# Shaping a minibinder against nucleotide binding protein PINc

The site on this bacterial PINc protein poses a mixed chemical problem. Its largely helical surface sets oily phenylalanines, leucines and small alanines beside charged and polar side chains. Any polar group that a binder covers gives up its contact with water, at an energetic cost.

Target sequence: MKLVLDTNVLIAAFIARGTCHELLEHCALRHTIFISDFILNEFETNLVSKFGFTAEEAAAAAALVHTRAVMHSPEPLSERVCRDRDDDNVLALALAASADCIVTGDKDLLLLAQYRGLPVVAPGEFWQFENSYRR

Starting binder, 78 residues: SRARRRERRRRYEEALRELEELPPRERAFLRRFLGGRPLPPELRERVRRRADEAEGTSSGRILRIFYALQPGYLDLAE

Here is the predicted structure of the unmutated complex.
């Protein structure tokens, strides 16, 4: 599968043990993870501002995440979809990458449930989604 | 060649030393990603290029160590 992991999922995989950590390693092995400059920049910024990382530590973390993913530079959406403009960048990446799924903990994205036939799933729901997905 | 293998062994041993000398948070990140599955060959080459482009930075050091500690590094001809 082609996956987009939202910034919050990537941070959780990096900071905490649990579902997001296991999900990142599993997806890096079994699937293709797509990222954008927006997601990497948001990841770095949040590590510094919310988790007490130095800029150097956040850059190192972003470099390591990038080793597991394929970079895309999506065009912006033609219309606004989400209440938060930044969430539209996640949707734009998923379209540009022809993703099969967006994995996110963001309630606003999850309320969409799907976007143009593209499923939006929580990290805890991903394993059931993967098991039902035909390759 | 034997010269390339000696150079890879030297880089590998230096990477092991540098890993232990990293600040604790950076060392923890790198160990976590090293404990994952090996990178496919095309992604390894991207990591090497990115490490070279970022030489002299914290990111470049992390990527160089990560590349040198990938399983099978010592067995590569190149």
């Amino acid at each position: 599968m082609k996956l987009v992991l939202d910034t919050n999922v990537l941070i959780a995989a990096f900071i905490a043990r649990g579902t997001c950590h296991e999900l990142l390693e599993h997806c890096a092995l079994r699937h293709t993870i797509f990222i954008s400059d927006f997601i990497l920049n948001e990841f770095e910024t949040n590590l510094v501002s919310k988790f007490g990382f130095t800029a150097e530590e956040a850059a190192a973390a972003a470099a390591l995440v990038h080793t597991r993913a394929v970079m895309h530079s999506p065009e912006p959406l033609s219309e606004r979809v989400c209440r938060d403009r930044d969430d539209d960048n996640v949707l734009a990446l998923a379209l540009a990458a022809s993703a099969d799924c967006i994995v996110t903990g963001d309630k606003d994205l999850l309320l969409l449930a799907q976007y143009r036939g593209l499923p939006v799933v929580a990290p805890g729901e991903f394993w059931q989604f993967e098991n039902s997905y035909r390759r | 060649s034997r010269a390339r293998r000696r150079e890879r062994r030297r880089r590998y041993e230096e990477a092991l030393r540098e890993l232990e000398e990293l600040p604790p948070r950076e060392r923890a990140f790198l160990r976590r990603f090293l404990g994952g599955r090996p990178l496919p060959p095309e992604l390894r080459e991207r990591v090497r290029r990115r490490a070279d482009e970022a030489e002299g930075t914290s990111s470049g050091r992390i990527l160089r160590i990560f590349y040198a500690l990938q399983p099978g590094y010592l067995d590569l001809a190149e």

All structures and binding outcomes here are computed predictions, not laboratory measurements. Each mutant is made from, and compared with, the parent: the best design so far. Changes are always in the binder, and target residues are labelled as such.

## Ile62 to Val

What is the binding verdict on Ile62 to Val?

Result: Favorable, with stronger predicted binding. In helix 4, isoleucine rests against target Leu64, while valine touches both Leu64 and Ala60. The smaller branched side chain may let the helix settle more snugly. Val62 is carried forward.

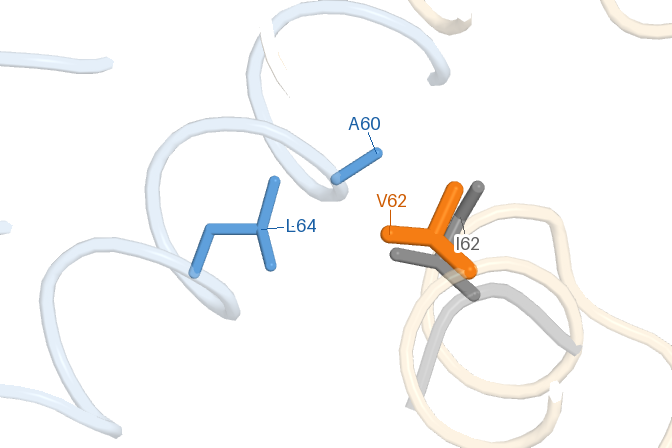
Ile62 to Val, with the old side chain in gray, the new one in orange, and target Ala60 and Leu64 in blue. Each close-up shows one of several predicted models, with close polar atoms joined by dashes; the description keeps to bonds found in a majority of the models.

## Ser58 to Pro

Does Ser58 to Pro make a better binder than the parent?

Result: No, it is predicted to be far poorer. This helix 4 serine hydrogen-bonds to target Glu56, and the mutant has no reliable bound structure. Proline lacks the hydroxyl and may also distort the helix. Ser58 stays.

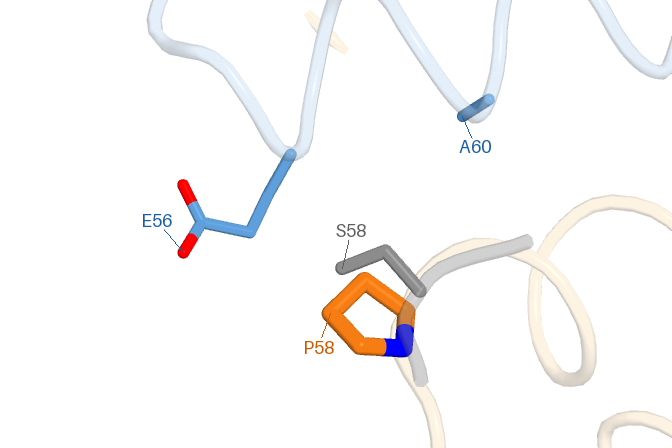
Ser58 to Pro, with target Glu56 and Ala60.

## Phe33 to Tyr

How would Phe33 to Tyr affect engagement with the target?

Result: It greatly weakens predicted engagement. From helix 2, Phe33 lies against target Phe14, Leu64, Val65 and Arg68. The mutant cannot be placed with confidence, perhaps because this mostly oily patch accommodates an added hydroxyl poorly. Phe33 stays.

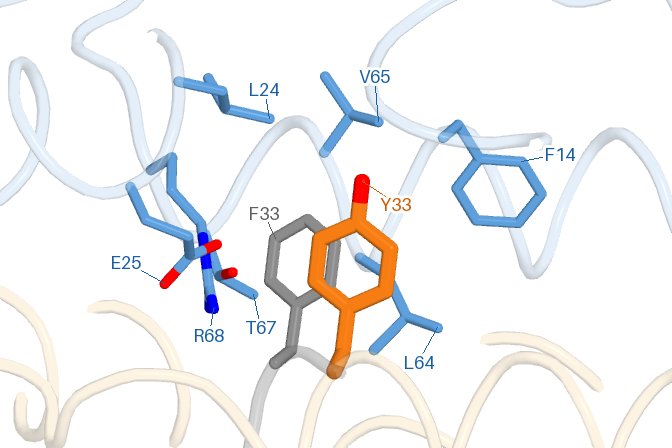
Phe33 to Tyr, with target residues including Phe14, Leu64, Val65 and Arg68.

## Phe66 to Arg

What is the verdict on Phe66 to Arg?

Result: Unfavorable, with far weaker predicted binding. The helix 4 ring covers target Leu64 and Thr67, and no dependable complex emerges with arginine. A positive charge probably suits neither the leucine nor nearby target Arg68. The parent stands.

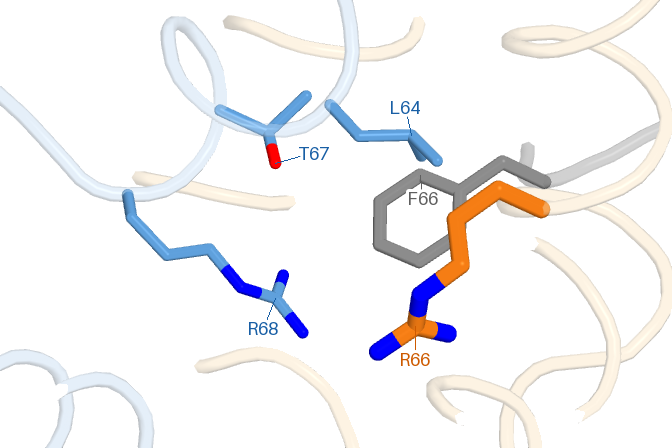
Phe66 to Arg, with target Leu64, Thr67 and Arg68.

## Ser58 to Phe

Is the Ser58 to Phe mutant a better binder than the parent?

Result: No, it is modelled as poorer. The ring touches target Glu56 and Ala60 but gives up serine's hydrogen bond to Glu56. Proline cannot make that bond either, which suggests that the small hydroxyl side chain matters. Ser58 is retained.

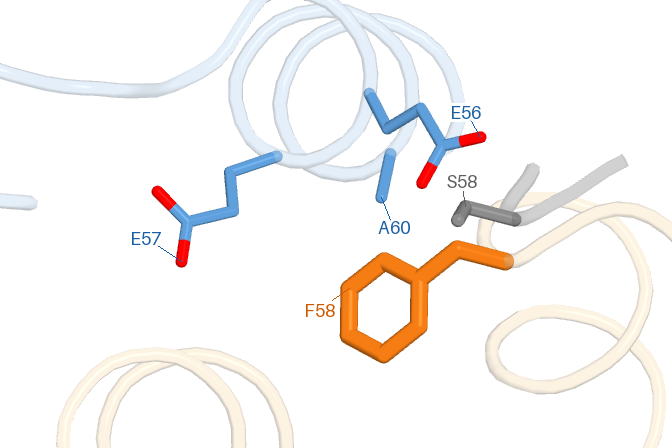
Ser58 to Phe, with target Glu56, Glu57 and Ala60.

## Arg37 to Tyr

How would Arg37 to Tyr alter engagement?

Result: Predicted engagement is about the same. Either loop residue touches target Leu29 and makes a backbone hydrogen bond with target Arg68. Tyrosine adds contact with target Glu25 and removes a like charge near target Arg30, yet these apparent gains bring no clear benefit. Arg37 stays.

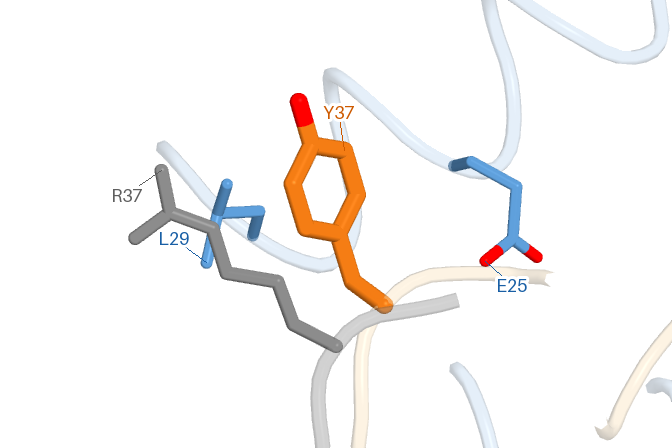
Arg37 to Tyr, with target Glu25 and Leu29.

## Leu39 to Gln

What is the binding verdict on Leu39 to Gln?

Result: Favorable, with far stronger predicted binding. The loop leucine only grazes target Thr67 and Arg68, whereas glutamine hydrogen-bonds to Arg68. An amide probably suits this charged neighbor better than a hydrocarbon does, although contacts also shift along binder helix 2. Gln39 joins Val62 in the parent.

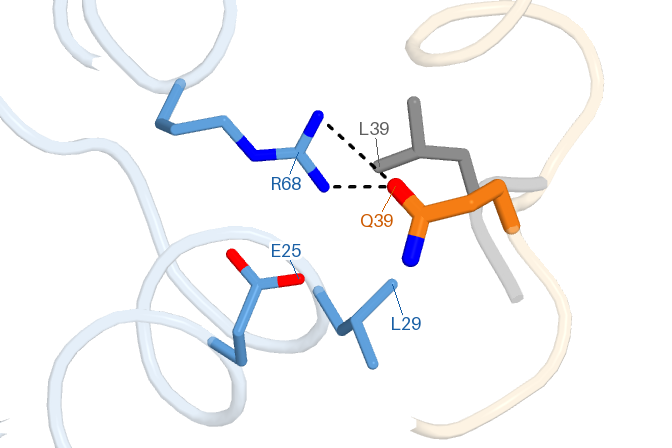
Leu39 to Gln, with the old binder overlaid on the new pose beside target Glu25, Leu29 and Arg68.

## Phe29 to Met

Does Phe29 to Met make a better binder than the parent?

Result: Yes, it is predicted to bind better. The helix 2 ring touches target Phe14, Phe53, Ala60, Ala61 and Leu64, of which methionine keeps only Phe14 and Ala61. Its flexible chain may help other residues settle: binder Arg32 gains a hydrogen bond to the backbone of target Ala13, and binder Phe33 and Phe66 reach target Arg68. Met29 is carried forward.

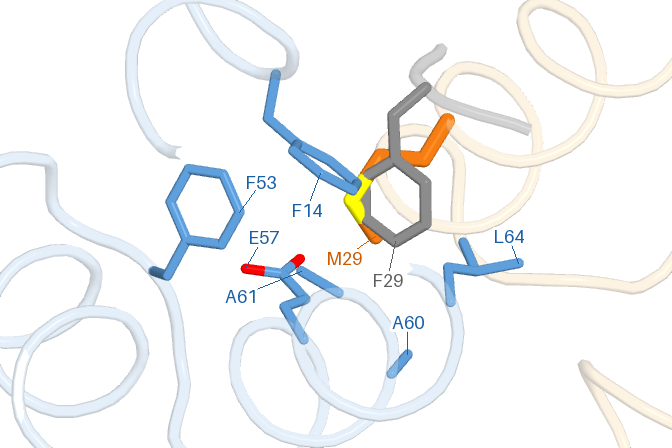
Phe29 to Met, with target residues including Phe14, Phe53, Ala61 and Leu64.

## Met29 to Lys

How would Met29 to Lys affect engagement?

Result: It sharply weakens modelled engagement. Methionine sits against target Phe14 and Ala61, while lysine yields no trustworthy bound arrangement. Both are long and flexible, so the likely problem is burying a charge against a nonpolar surface. Met29 stays.

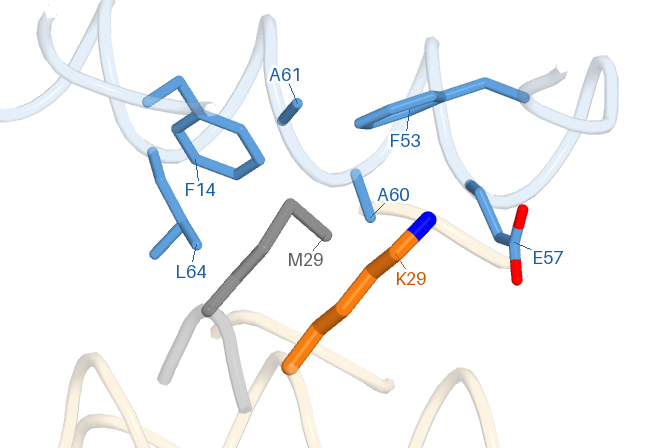
Met29 to Lys, with target residues including Phe14, Phe53 and Ala61.

## Val47 to Thr

What is the verdict on Val47 to Thr?

Result: Unfavorable, with much weaker computed binding. In helix 3, valine presses against target Thr67, which the new threonine only brushes. The shapes are similar, so exchanging a methyl for a hydroxyl probably spoils a useful nonpolar contact. Val47 is retained.

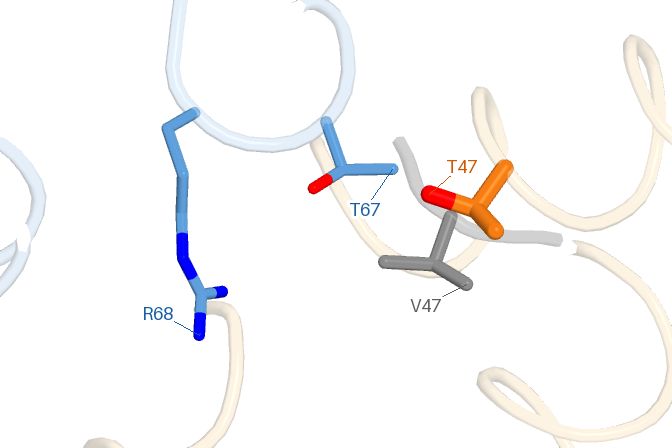
Val47 to Thr, with target Thr67 and Arg68.

## Gln39 to Leu

Is the Gln39 to Leu mutant a better binder than the parent?

Result: No, it is predicted to be far poorer. Restoring leucine to the loop replaces the hydrogen bond to target Arg68 with a glancing contact. This supports the value of a polar partner there, now with Met29 present in the binder. Gln39 stays.

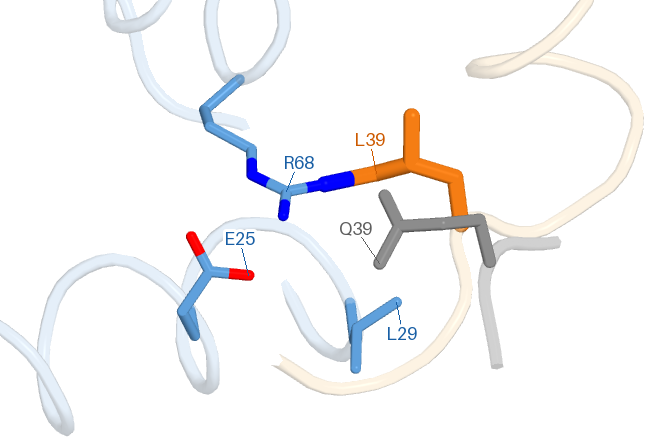
Gln39 to Leu, with target Glu25, Leu29 and Arg68.

## Arg25 to Phe

How would Arg25 to Phe alter engagement?

Result: It leaves predicted engagement essentially unchanged. This helix 2 arginine lies along target Phe53 and Glu57, forms a salt bridge with the latter, and hydrogen-bonds to the backbone of target Gly52. Phenylalanine loses both polar links but keeps the packing and adds target Ala61, which may compensate. Arg25 stays.

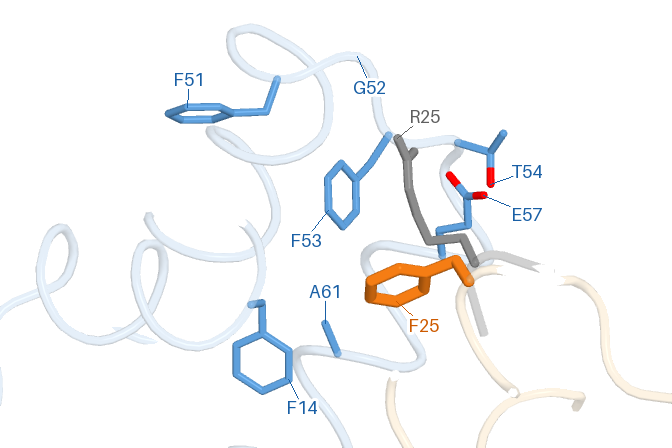
Arg25 to Phe, with target residues including Gly52, Phe53, Glu57 and Ala61.

## Phe33 to Leu

What is the binding verdict on Phe33 to Leu?

Result: Unfavorable, with weaker predicted binding. Leucine keeps the ring's contacts with target Phe14, Glu25 and Leu64 but misses target His21, Leu24 and Arg68. Together with the tyrosine mutant, this suggests a preference for a broad, wholly nonpolar ring. Phe33 is retained.

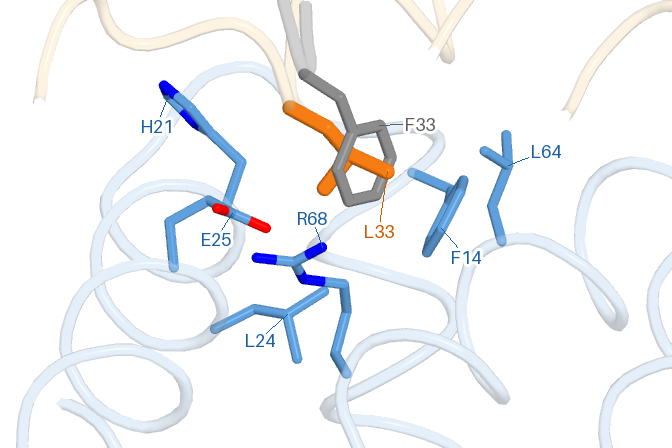
Phe33 to Leu, with target Phe14, His21, Leu24, Glu25, Leu64 and Arg68.

## Arg46 to Leu

Does Arg46 to Leu make a better binder than the parent?

Result: No, it is modelled as much poorer. From helix 3, arginine leans on target Thr67 and hydrogen-bonds to its backbone. Leucine merely skims target Ala69, probably lacking the reach and the hydrogen-bond donor that this position needs. Arg46 stays.

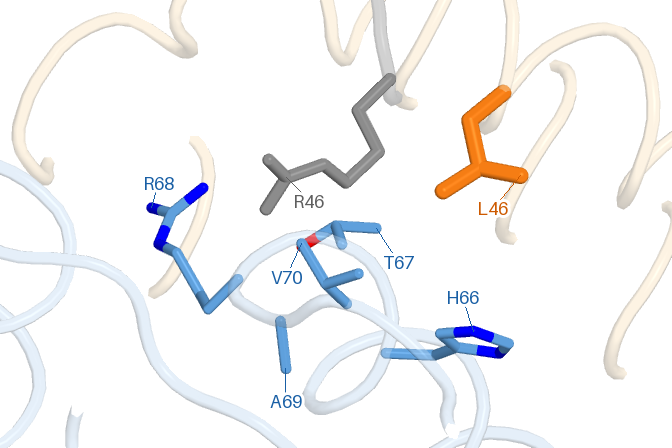
Arg46 to Leu, with target His66 through Val70.

## Arg25 to Asn

How would Arg25 to Asn affect engagement?

Result: It greatly weakens predicted engagement. Asparagine still touches target Phe53 and hydrogen-bonds to target Glu57, but the salt bridge and the bond to target Gly52 disappear. Binder Arg46 also loses its hold on target Thr67. Since phenylalanine is tolerated without a salt bridge, side-chain size may matter more than charge here. The parent stands.

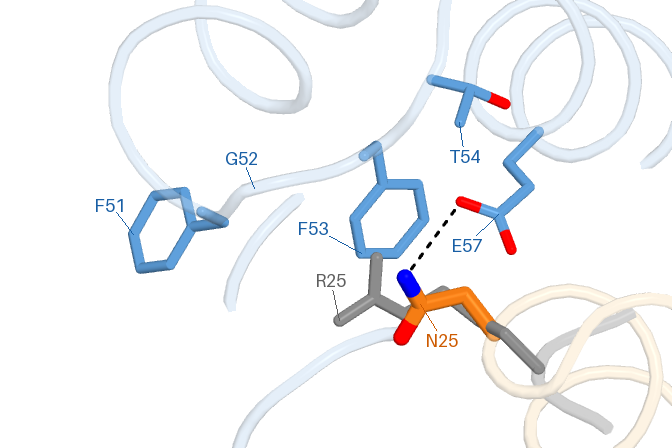
Arg25 to Asn, with target residues including Gly52, Phe53 and Glu57.

## Leu43 to Tyr

What is the verdict on Leu43 to Tyr?

Result: Unfavorable, with far weaker expected binding. The helix 3 leucine fits against target Ala28, whereas tyrosine makes only faint contact with target Ala28, His31, Thr67 and Arg68. Binder Gln39 also loses its bond to target Arg68, suggesting that the larger ring disturbs its surroundings. Leu43 stays.

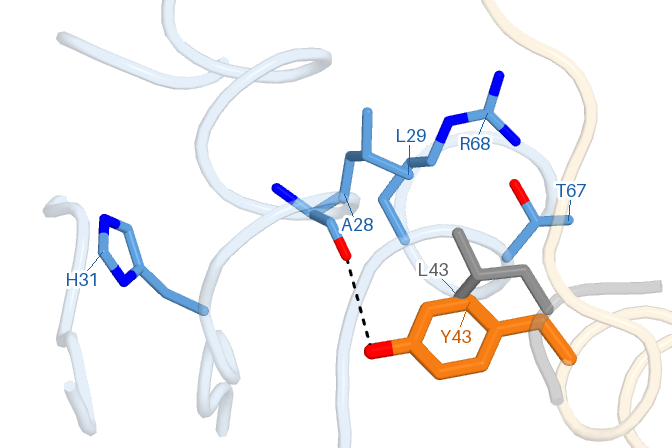
Leu43 to Tyr, with target Ala28, Leu29, His31, Thr67 and Arg68.

## Phe66 to Lys

Is the Phe66 to Lys mutant a better binder than the parent?

Result: No, it is predicted to be far poorer. The ring's packing against target Leu64 and Arg68 gives way to a positive charge close to that arginine. Lost packing and repulsion could explain both this result and that of Phe66 to Arg. Phe66 is retained.

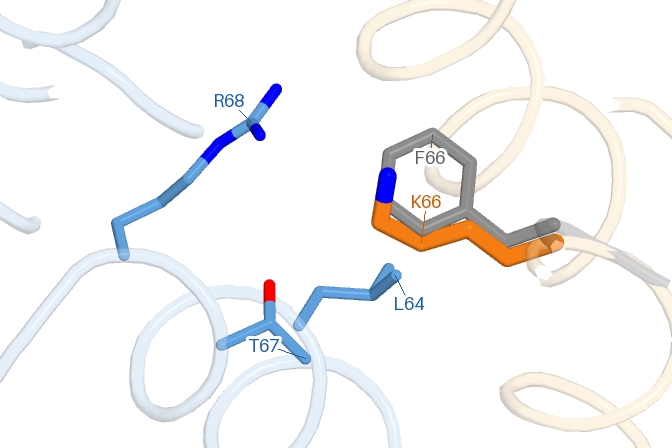
Phe66 to Lys, with target Leu64, Thr67 and Arg68.

## The resulting design

The best design combines Ile62 to Val, Leu39 to Gln and Phe29 to Met. It is predicted to bind far better than the starting binder, and its interface is modelled with confidence.

Final sequence: SRARRRERRRRYEEALRELEELPPRERAMLRRFLGGRPQPPELRERVRRRADEAEGTSSGRVLRIFYALQPGYLDLAE

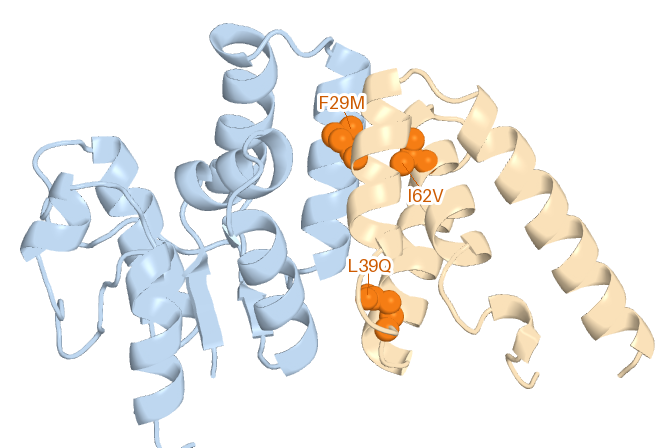
The whole final complex, with the target in pale blue, the binder in pale orange, and the changed side chains Met29, Gln39 and Val62 as orange spheres.

## What this target wants from a binder

The predictions favor a nonpolar center over target Phe14 and Leu64, supplied by the binder's flexible Met29 and the rings of its Phe33 and Phe66. Alongside, they favor aliphatic side chains: binder Leu43 on target Ala28, and binder Val47 on target Thr67. Valine is preferred to isoleucine at binder position 62, although it is not among the final interface contacts.

Around that center, they favor hydrogen-bond partners: binder Gln39 for target Arg68, and binder Arg46 for the backbone of target Thr67. Serine is the best residue tried at binder position 58. Position 25 appears to need a large side chain, either arginine or phenylalanine, while position 37 accepts arginine or tyrosine.

In the binder, the predictions argue against positive charge at 29 or 66, an added hydroxyl at 33 or 47, and tyrosine at 43. They also disfavor smaller side chains at 25 or 33, leucine at 39 or 46, and proline or phenylalanine at 58.